# Fitting an antibody to a charged surface of bleomycin resistance protein

Bleomycin resistance protein presented a site crowded with glutamates and lysines, with a few nonpolar side chains among them. On such a surface, a binder must compensate for the water it displaces, and a charge that complements one residue may repel the next.

The binder was an antibody Fv, and each variant was built from and compared with the best design so far, called the current lead. All structures and binding effects were computed rather than measured.

Target sequence: MTMIELIKATPAFPVREIDKAVQFYKDKFGFDCRHKEDTFAILVRGNIELHLWASCNYSWKWKSIFLFLKPISSGAESFLAGTHSCRIEVKGVEELYKELKEKEVLHNEKTEIESTYYGTREFAALDLYGNLLSFYENV

Starting Fv: VH: QVQLVQSGAEVKKPGASVKVSCKASGYSFTSSPAHWVRQAPGQGLEWMGRIDPKFGTTKYAPRLQDRVTMTRDTSTSTVYMELSSLRSEDTAVYYCARVPSPSKMYWGQGTTVTVSS VL: DVVMTQSPLSLPVTLGQPASISCKSSQSLEDSEGLVYLNWFQQRPGQSPRRLIYWLSDRASGVPDRFSGSGSGTDFTLKISRVEAEDVGVYYCMQRLQGIRTFGQGTRLEIK

Predicted structure:
């Protein structure tokens, strides 16, 4: 063993329906689908790879009924759709903001780019289930 | 090629309702909101509202929100605008518009609605 | 509601000469980051409208570079550097500050 180098991290988002989510990310966020299965998809845009996986089928509605009767499940055993977030570094954050505002996928209608005290310009967007994408550019 | 094709001209009496359709082809129907804009004869443009065709969510101009309803049918790639309690001042050409990307905007050919007694 | 006021309402211009259309808003369309929530539209006689400029100064796809937008705060200008015969029509500014859009009343550009 000579060297250990961490190369990148790949965000994974819980979604309810894979086909519907893939189309949303393509239409609204401009991701291309590199691989798709019934419960899993790999999306890419530029240097960013994002994984979608089915957090639930019809059975998680029944699981909410049974949560009272079982120990609280860990995040490792189940994911509710729309419960994850990631931060994505962008070159051209202003142009991306204009694109996503036109698509009406910003966090809300009043969402604007914010300049932060730690040296970024950033804004937040939501996917169809409420997963949060925070886009930022270092200044 | 992107096309937005609207339904034909309508003649209505005051108090009636009108429903105008706009069918999209040549691009992903759910990729952008659909907007409705009207223009009375000899007058300027008035934004009426928009609908997100994927989720059916809407935003309407405050002046019209009590009379306008926008819907869609994803199986036919069509959005609809319905205006109720029609008045003579609702006589106008009604346009649909879509914005698939920041630099591109497409308009339907317009639908003439005439409200007369 | 944000009111958009255009001037002049009628603008006769000689072919090949510049034209300038003013648009004023009842409240600032500029945010703290310098983004301006203003679009310009053109409507040729008998045609559907077409967007010329978005976000104050960005030209829409296929719009010639003789069209330019500028301004800040509440005062905005559309300029045509050399008017051509195809530029005849009515020009509208539009604000999209939040979810509601409102248009100016229009400026009719005519060739003398």
């Amino acid at each position: 063993m000579t060297m250990i180098e961490l190369i990148k991290a790949t965000p994974a988002f819980p979604v309810r329906e894979i086909d519907k989510a893939v189309q949303f990310y393509k239409d609204k966020f401009g991701f291309d689908c590199r691989h798709k299965e019934d419960t899993f998809a790999i999306l890419v845009r530029g240097n960013i790879e994002l994984h979608l996986w089915a957090s639930c089928n019809y059975s998680w509605k029944w699981k909410s009924i049974f949560l009272f009767l079982k120990p609280i499940s860990s995040g490792a055993e189940s994911f509710l759709a729309g419960t994850h977030s990631c931060r994505i570094e962008v070159k051209g954050v202003e142009e991306l903001y204009k694109e996503l505002k036109e698509k009406e996928v910003l966090h809300n209608e009043k969402t604007e780019i914010e300049s932060t005290y730690y040296g970024t310009r950033e804004f937040a967007a939501l996917d169809l289930y409420g997963n949060l994408l925070s886009f930022y550019e270092n200044v | 090629q992107v096309q937005l094709v609207q339904s034909g001209a309508e003649v209505k009496k005051p108090g009636a309702s009108v429903k105008v359709s706009c069918k999209a082809s040549g691009y992903s129907f759910t990729s952008s909101p659909a907007h409705w804009v009207r223009q009375a004869p000899g007058q300027g443009l008035e934004w009426m509202g928009r609908i997100d065709p994927k989720f059916g969510t809407t935003k309407y101009a405050p002046r019209l929100q009590d009379r306008v309803t926008m819907t869609r049918d994803t199986s036919t790639s069509t959005v609809y605008m319905e205006l109720s309690s029609l008045r003579s001042e609702d006589t106008a050409v009604y346009y649909c518009a879509r914005v698939p990307s920041p630099s591109k905007m497409y308009w339907g050919q317009g639908t003439t609605v005439t409200v007369s007694s | 509601d944000v009111v958009m006021t255009q001037s002049p309402l009628s603008l006769p211009v000689t072919l090949g000469q510049p034209a300038s259309i003013s648009c004023k808003s009842s409240q600032s369309l500029e945010d703290s980051e310098g983004l301006v929530y203003l679009n310009w539209f053109q409507q040729r006689p008998g045609q559907s409208p077409r967007r010329l400029i978005y976000w104050l100064s960005d030209r829409a796809s296929g719009v010639p570079d003789r069209f330019s937008g500028s301004g800040s705060g509440t005062d905005f200008t559309l300029k045509i550097s050399r008017v051509e015969a195809e530029d005849v029509g009515v020009y509208y500014c539009m604000q999209r500050l939040q979810g509601i859009r409102t248009f100016g009343q229009g400026t009719r550009l005519e060739i003398k």

Numbering runs sequentially along each chain rather than following an antibody scheme.

## 1. Heavy-chain P33H/light-chain E33K

In the heavy-chain P33H/light-chain E33K variant, the predicted hold on the target was far weaker. The proline had rested against target K103 and E104. The glutamate had touched target I113, hydrogen-bonded to S115 and formed a salt bridge with R121. Lysine might repel that arginine, but no reliable pose emerged and the edits were not separated. The starting design remained the current lead.

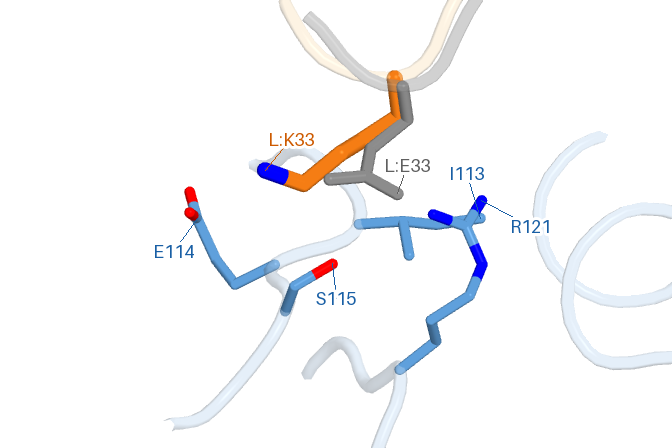
Light-chain E33K, with the old side chain gray, the new one orange, and target I113, S115 and R121 blue. Here and below, any dashes link polar atoms that lie close in one sampled model; only those that persist from model to model count as bonds in the text.

## 2. Heavy-chain D52S/light-chain E33R

Heavy-chain D52S/light-chain E33R greatly weakened predicted binding and was discarded. The two acids had formed salt bridges with target K28 and R121, respectively. The new pose was uncertain, but losing either pairing, or reversing the charge beside R121, could explain the result.

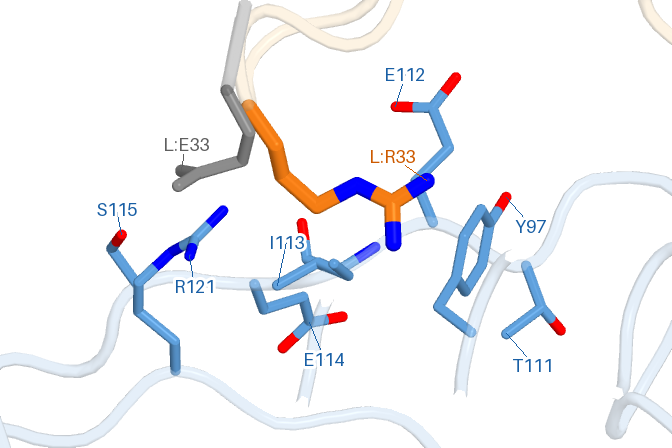
Light-chain E33R, overlaid on the earlier pose, near target I113, S115 and R121.

## 3. Heavy-chain R50Y

With heavy-chain R50Y applied, binding was predicted to be reduced. Arginine had lain against target E104 and paired with its charge. The variant could not be placed confidently, but neutral tyrosine presumably failed to replace that attraction. Arginine stayed.

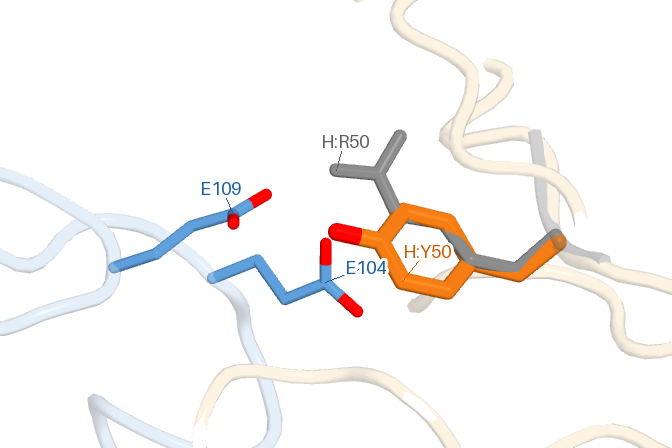
Heavy-chain R50Y, overlaid on the earlier pose, near target E104 and E109.

## 4. Heavy-chain S31T/light-chain D31E

With heavy-chain S31T/light-chain D31E, the modelled hold loosened, and neither edit was kept. Serine had touched target D27 and made backbone hydrogen bonds with K28 and K103, while aspartate had sat against the like-charged target E112. Both edits added bulk, perhaps where room was scarce, but there was no dependable pose to confirm this.

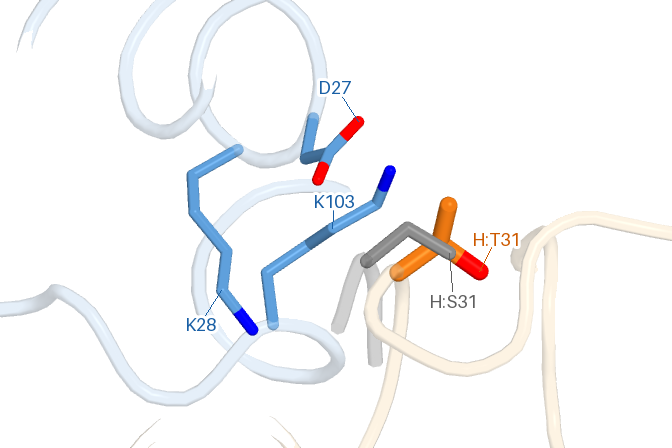
Heavy-chain S31T beside target D27, K28 and K103.

## 5. Heavy-chain S31D

For heavy-chain S31D, the computed verdict was an impaired binder, so serine stayed. Its backbone bonds with target K28 and K103 might suggest a good place for an acid, but it also touched target D27. Repulsion from that aspartate was a plausible cause, although the new geometry was unresolved.

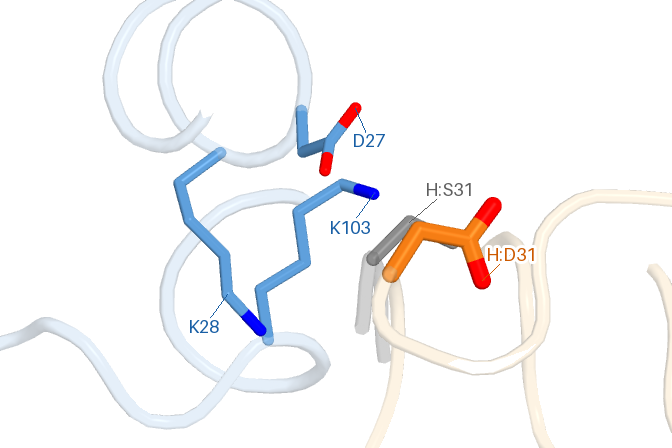
Heavy-chain S31D among target D27, K28 and K103.

## 6. Heavy-chain K54L

Introduced into the current lead, heavy-chain K54L produced a large gain in predicted binding. Lysine had only grazed target K20 and Q23, whereas leucine settled against Q23, F24 and K28. It probably helped by covering nonpolar surface and removing a positive charge near the target's lysines. This variant became the current lead.

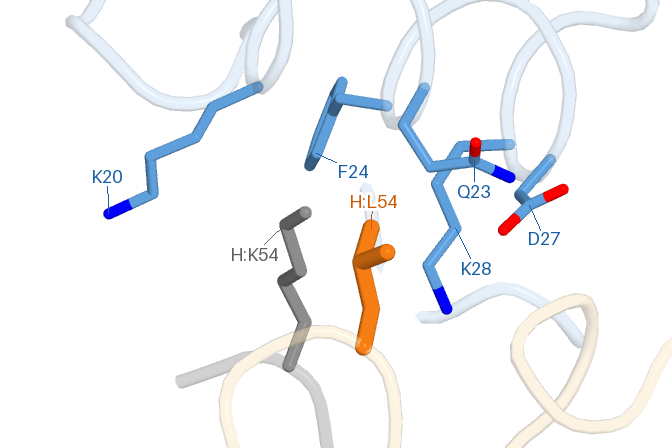
Heavy-chain K54L near target K20, Q23, F24 and K28.

## 7. Light-chain L35D

In the light-chain L35D variant, the computed hold was far weaker. Leucine had nestled against target E94, Y97 and I113. No trustworthy pose was obtained, but aspartate likely sacrificed nonpolar packing while bringing a negative charge toward E94. Leucine was retained.

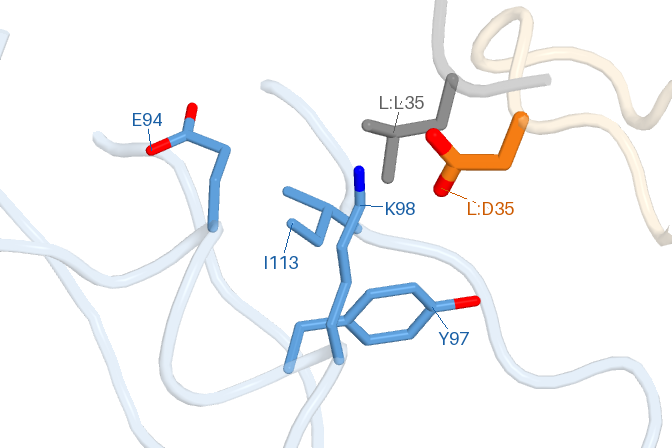
Light-chain L35D near target E94, Y97 and I113.

## 8. Light-chain L97E

Light-chain L97E left predicted binding about as it was and was not adopted. Leucine had made a backbone hydrogen bond with target K101. Glutamate found no lasting partner, and light-chain Y37 lost its packing against target Y97. The contacts did not explain why these losses were tolerated.

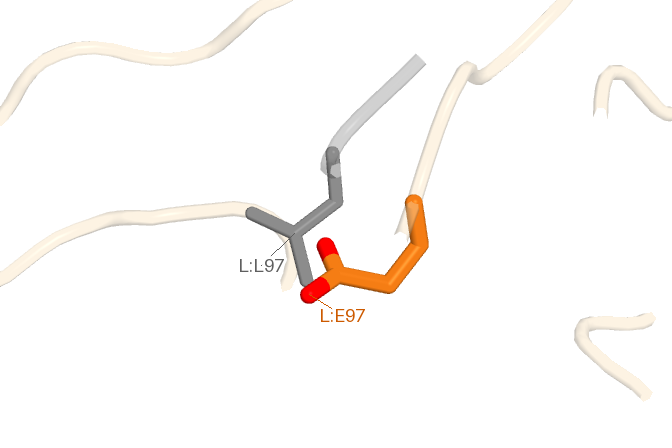
Light-chain L97E, with no target residue close enough to draw.

## 9. Heavy-chain F55L/P102L

With heavy-chain F55L/P102L applied, predicted binding was enhanced, and both edits entered the current lead. Heavy-chain L55 preserved contact with target F24 and L128, while heavy-chain L102 reached target K98 as well as E99. Elsewhere, heavy-chain P33 gained contact with target K103, and heavy-chain L54 lost target K28. Leucine's longer reach than proline's may have helped, but neither edit was tested alone.

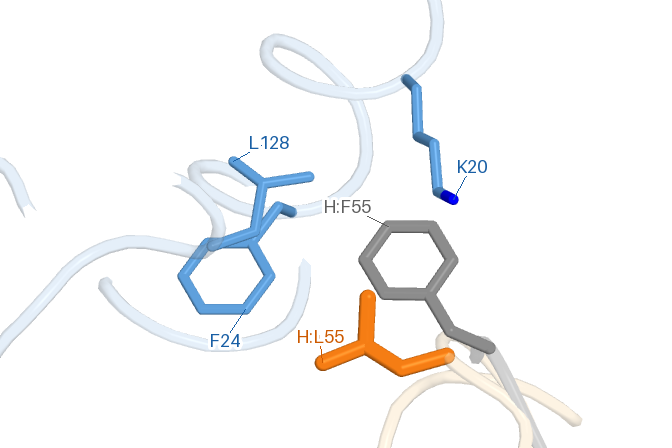
Heavy-chain F55L beside target K20, F24 and L128.

## 10. Light-chain Y37K

With light-chain Y37K, the modelled hold was essentially unchanged. Tyrosine had hydrogen-bonded to target Y97 and leaned on Y97 and K101. Lysine kept only the K101 contact but added a salt bridge with target E112, while heavy-chain P33 lost target K103. Gains and losses apparently balanced, and tyrosine stayed.

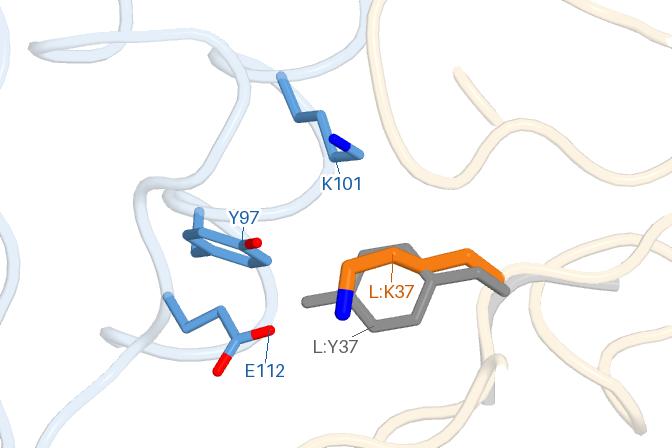
Light-chain Y37K among target Y97, K101 and E112.

## 11. Heavy-chain P33L/light-chain G99R

For heavy-chain P33L/light-chain G99R, the computed verdict was an improved binder, which became the current lead. Proline had touched target K103, whereas leucine met E104. Glycine had scarcely reached target E109, but arginine lay along E104 and E109 and formed a salt bridge with the latter.

Heavy-chain K59 lost its own bridge to target E109, heavy-chain L55 lost target L128, and heavy-chain L54 regained target K28. Fuller coverage of the two glutamates plausibly helped, although the credit could not be divided between the edits.

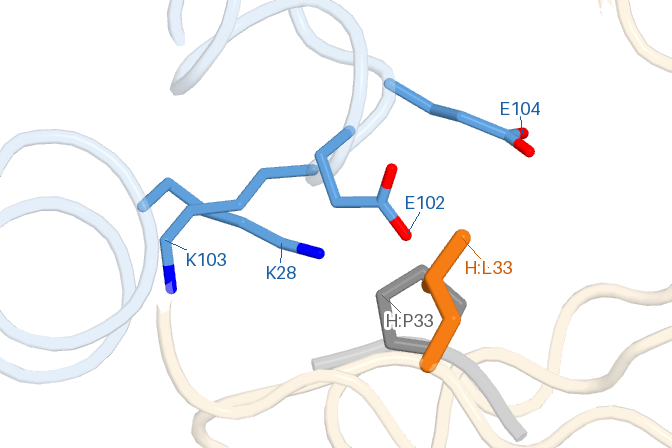
Heavy-chain P33L near target K103 and E104.

## 12. Light-chain Q98N/R99Y

Introduced into the current lead, light-chain Q98N/R99Y produced no appreciable change in predicted binding and was set aside. Asparagine kept glutamine's contact with target E109 but not K110. Tyrosine covered target E104 and E109 without arginine's salt bridge, and heavy-chain L54 lost target K28. Coverage may therefore have mattered as much as charge at light-chain position 99.

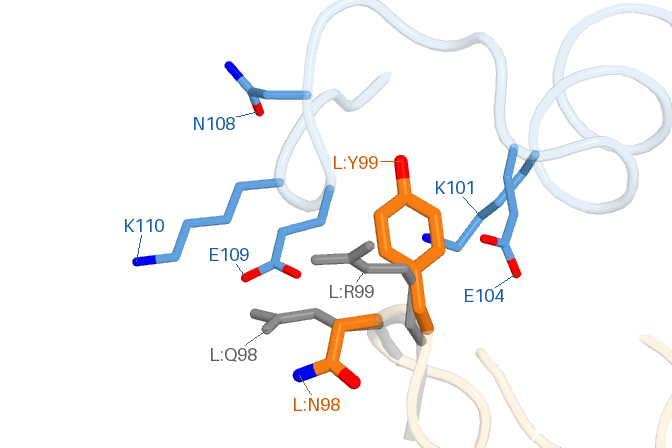
Light-chain Q98N/R99Y near target E104, E109 and K110.

## 13. Heavy-chain R50D/L54I

In the heavy-chain R50D/L54I variant, the predicted hold was weaker, and both edits were dropped. Aspartate gave up arginine's packing and salt bridge with target E104. Isoleucine retained target F24 and K28 but exchanged Q23 for D27. Heavy-chain S31 also lost its backbone bond with target K103.

New bridges from heavy-chain K59 to target E109 and light-chain R101 to target E102 apparently did not compensate. Together with R50Y, this implicated the missing arginine without clearing isoleucine.

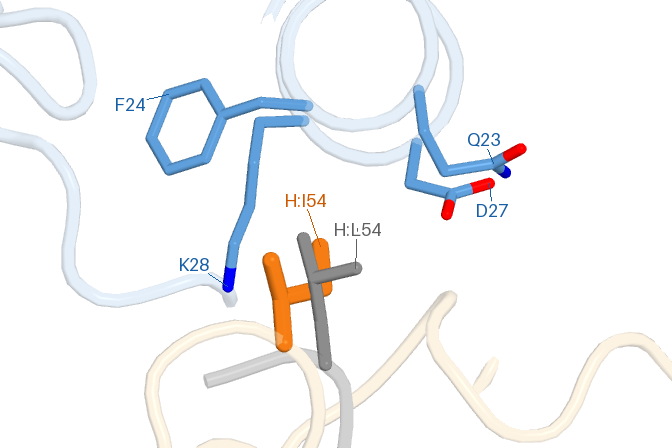
Heavy-chain L54I beside target Q23, F24, D27 and K28.

## 14. Heavy-chain L33H/light-chain L35D

Heavy-chain L33H/light-chain L35D greatly weakened modelled binding and was rejected. Histidine kept leucine's contact with target E104 and added a hydrogen bond to the K103 backbone. Aspartate replaced packing against target E94 and Y97 with a like charge near E94.

Light-chain E33 gained target E114, but light-chain Y37 lost packing against target Y97, and heavy-chain L54 lost target K28. Because L35D had been very damaging alone, it was the likelier cause.

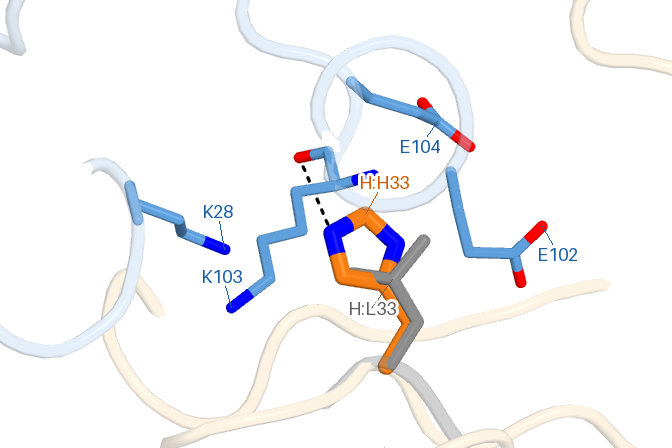
Heavy-chain L33H near target K103 and E104.

## 15. Heavy-chain S28D/L33I

With heavy-chain S28D/L33I applied, predicted binding was roughly maintained, and the current lead stood. Serine had only brushed target D27, whereas aspartate bridged to K26 while sitting near D27's like charge. Isoleucine, like leucine, touched target E104. Heavy-chain R50 lost packing against E104, light-chain R101 lost its bridge to it, and light-chain R99 lost packing against target E109. The new bridge may have offset these costs.

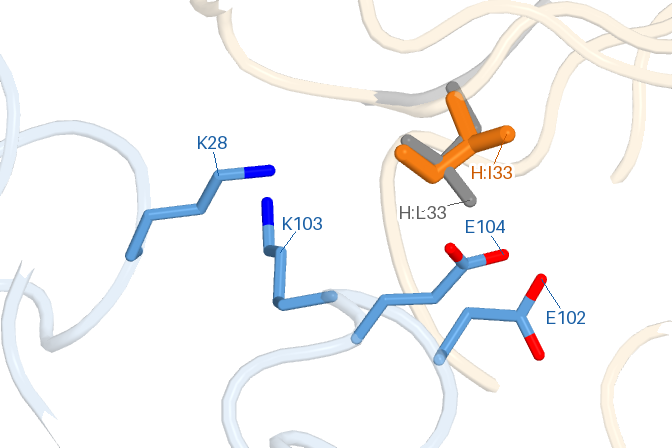
Heavy-chain L33I beside target K103 and E104.

## What the target wants from a binder

The best design combined heavy-chain P33L/K54L/F55L/P102L with light-chain G99R. It had a confidently modelled interface and was predicted to bind far better than the start.

Final Fv: VH: QVQLVQSGAEVKKPGASVKVSCKASGYSFTSSLAHWVRQAPGQGLEWMGRIDPLLGTTKYAPRLQDRVTMTRDTSTSTVYMELSSLRSEDTAVYYCARVPSLSKMYWGQGTTVTVSS VL: DVVMTQSPLSLPVTLGQPASISCKSSQSLEDSEGLVYLNWFQQRPGQSPRRLIYWLSDRASGVPDRFSGSGSGTDFTLKISRVEAEDVGVYYCMQRLQRIRTFGQGTRLEIK

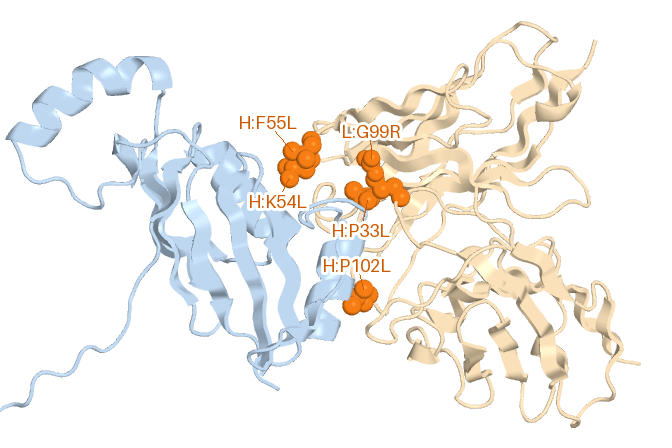
The final complex, with the target pale blue, the binder pale orange and side chains differing from the start as orange spheres.

The predictions favored nonpolar side chains beside the target's aromatic residues, most clearly heavy-chain L54 against target F24 and light-chain L35 against target Y97. Leucines at heavy-chain positions 33, 55 and 102, and a large side chain at light-chain position 99, were supported only in combinations.

They also favored complementary charges, especially heavy-chain R50 opposite target E104. Paired edits suggested keeping light-chain E33 opposite target R121 and heavy-chain D52 opposite target K28. Light-chain W55, D58 and R96 contacted the target helix spanning Y97 to E102 but were never varied, while light-chain positions 37 and 97 each tolerated a substitution.

The predictions argued against aspartate at light-chain position 35 or heavy-chain position 31, both beside target acids, against replacing heavy-chain R50 and, less directly, against a positive charge at light-chain position 33.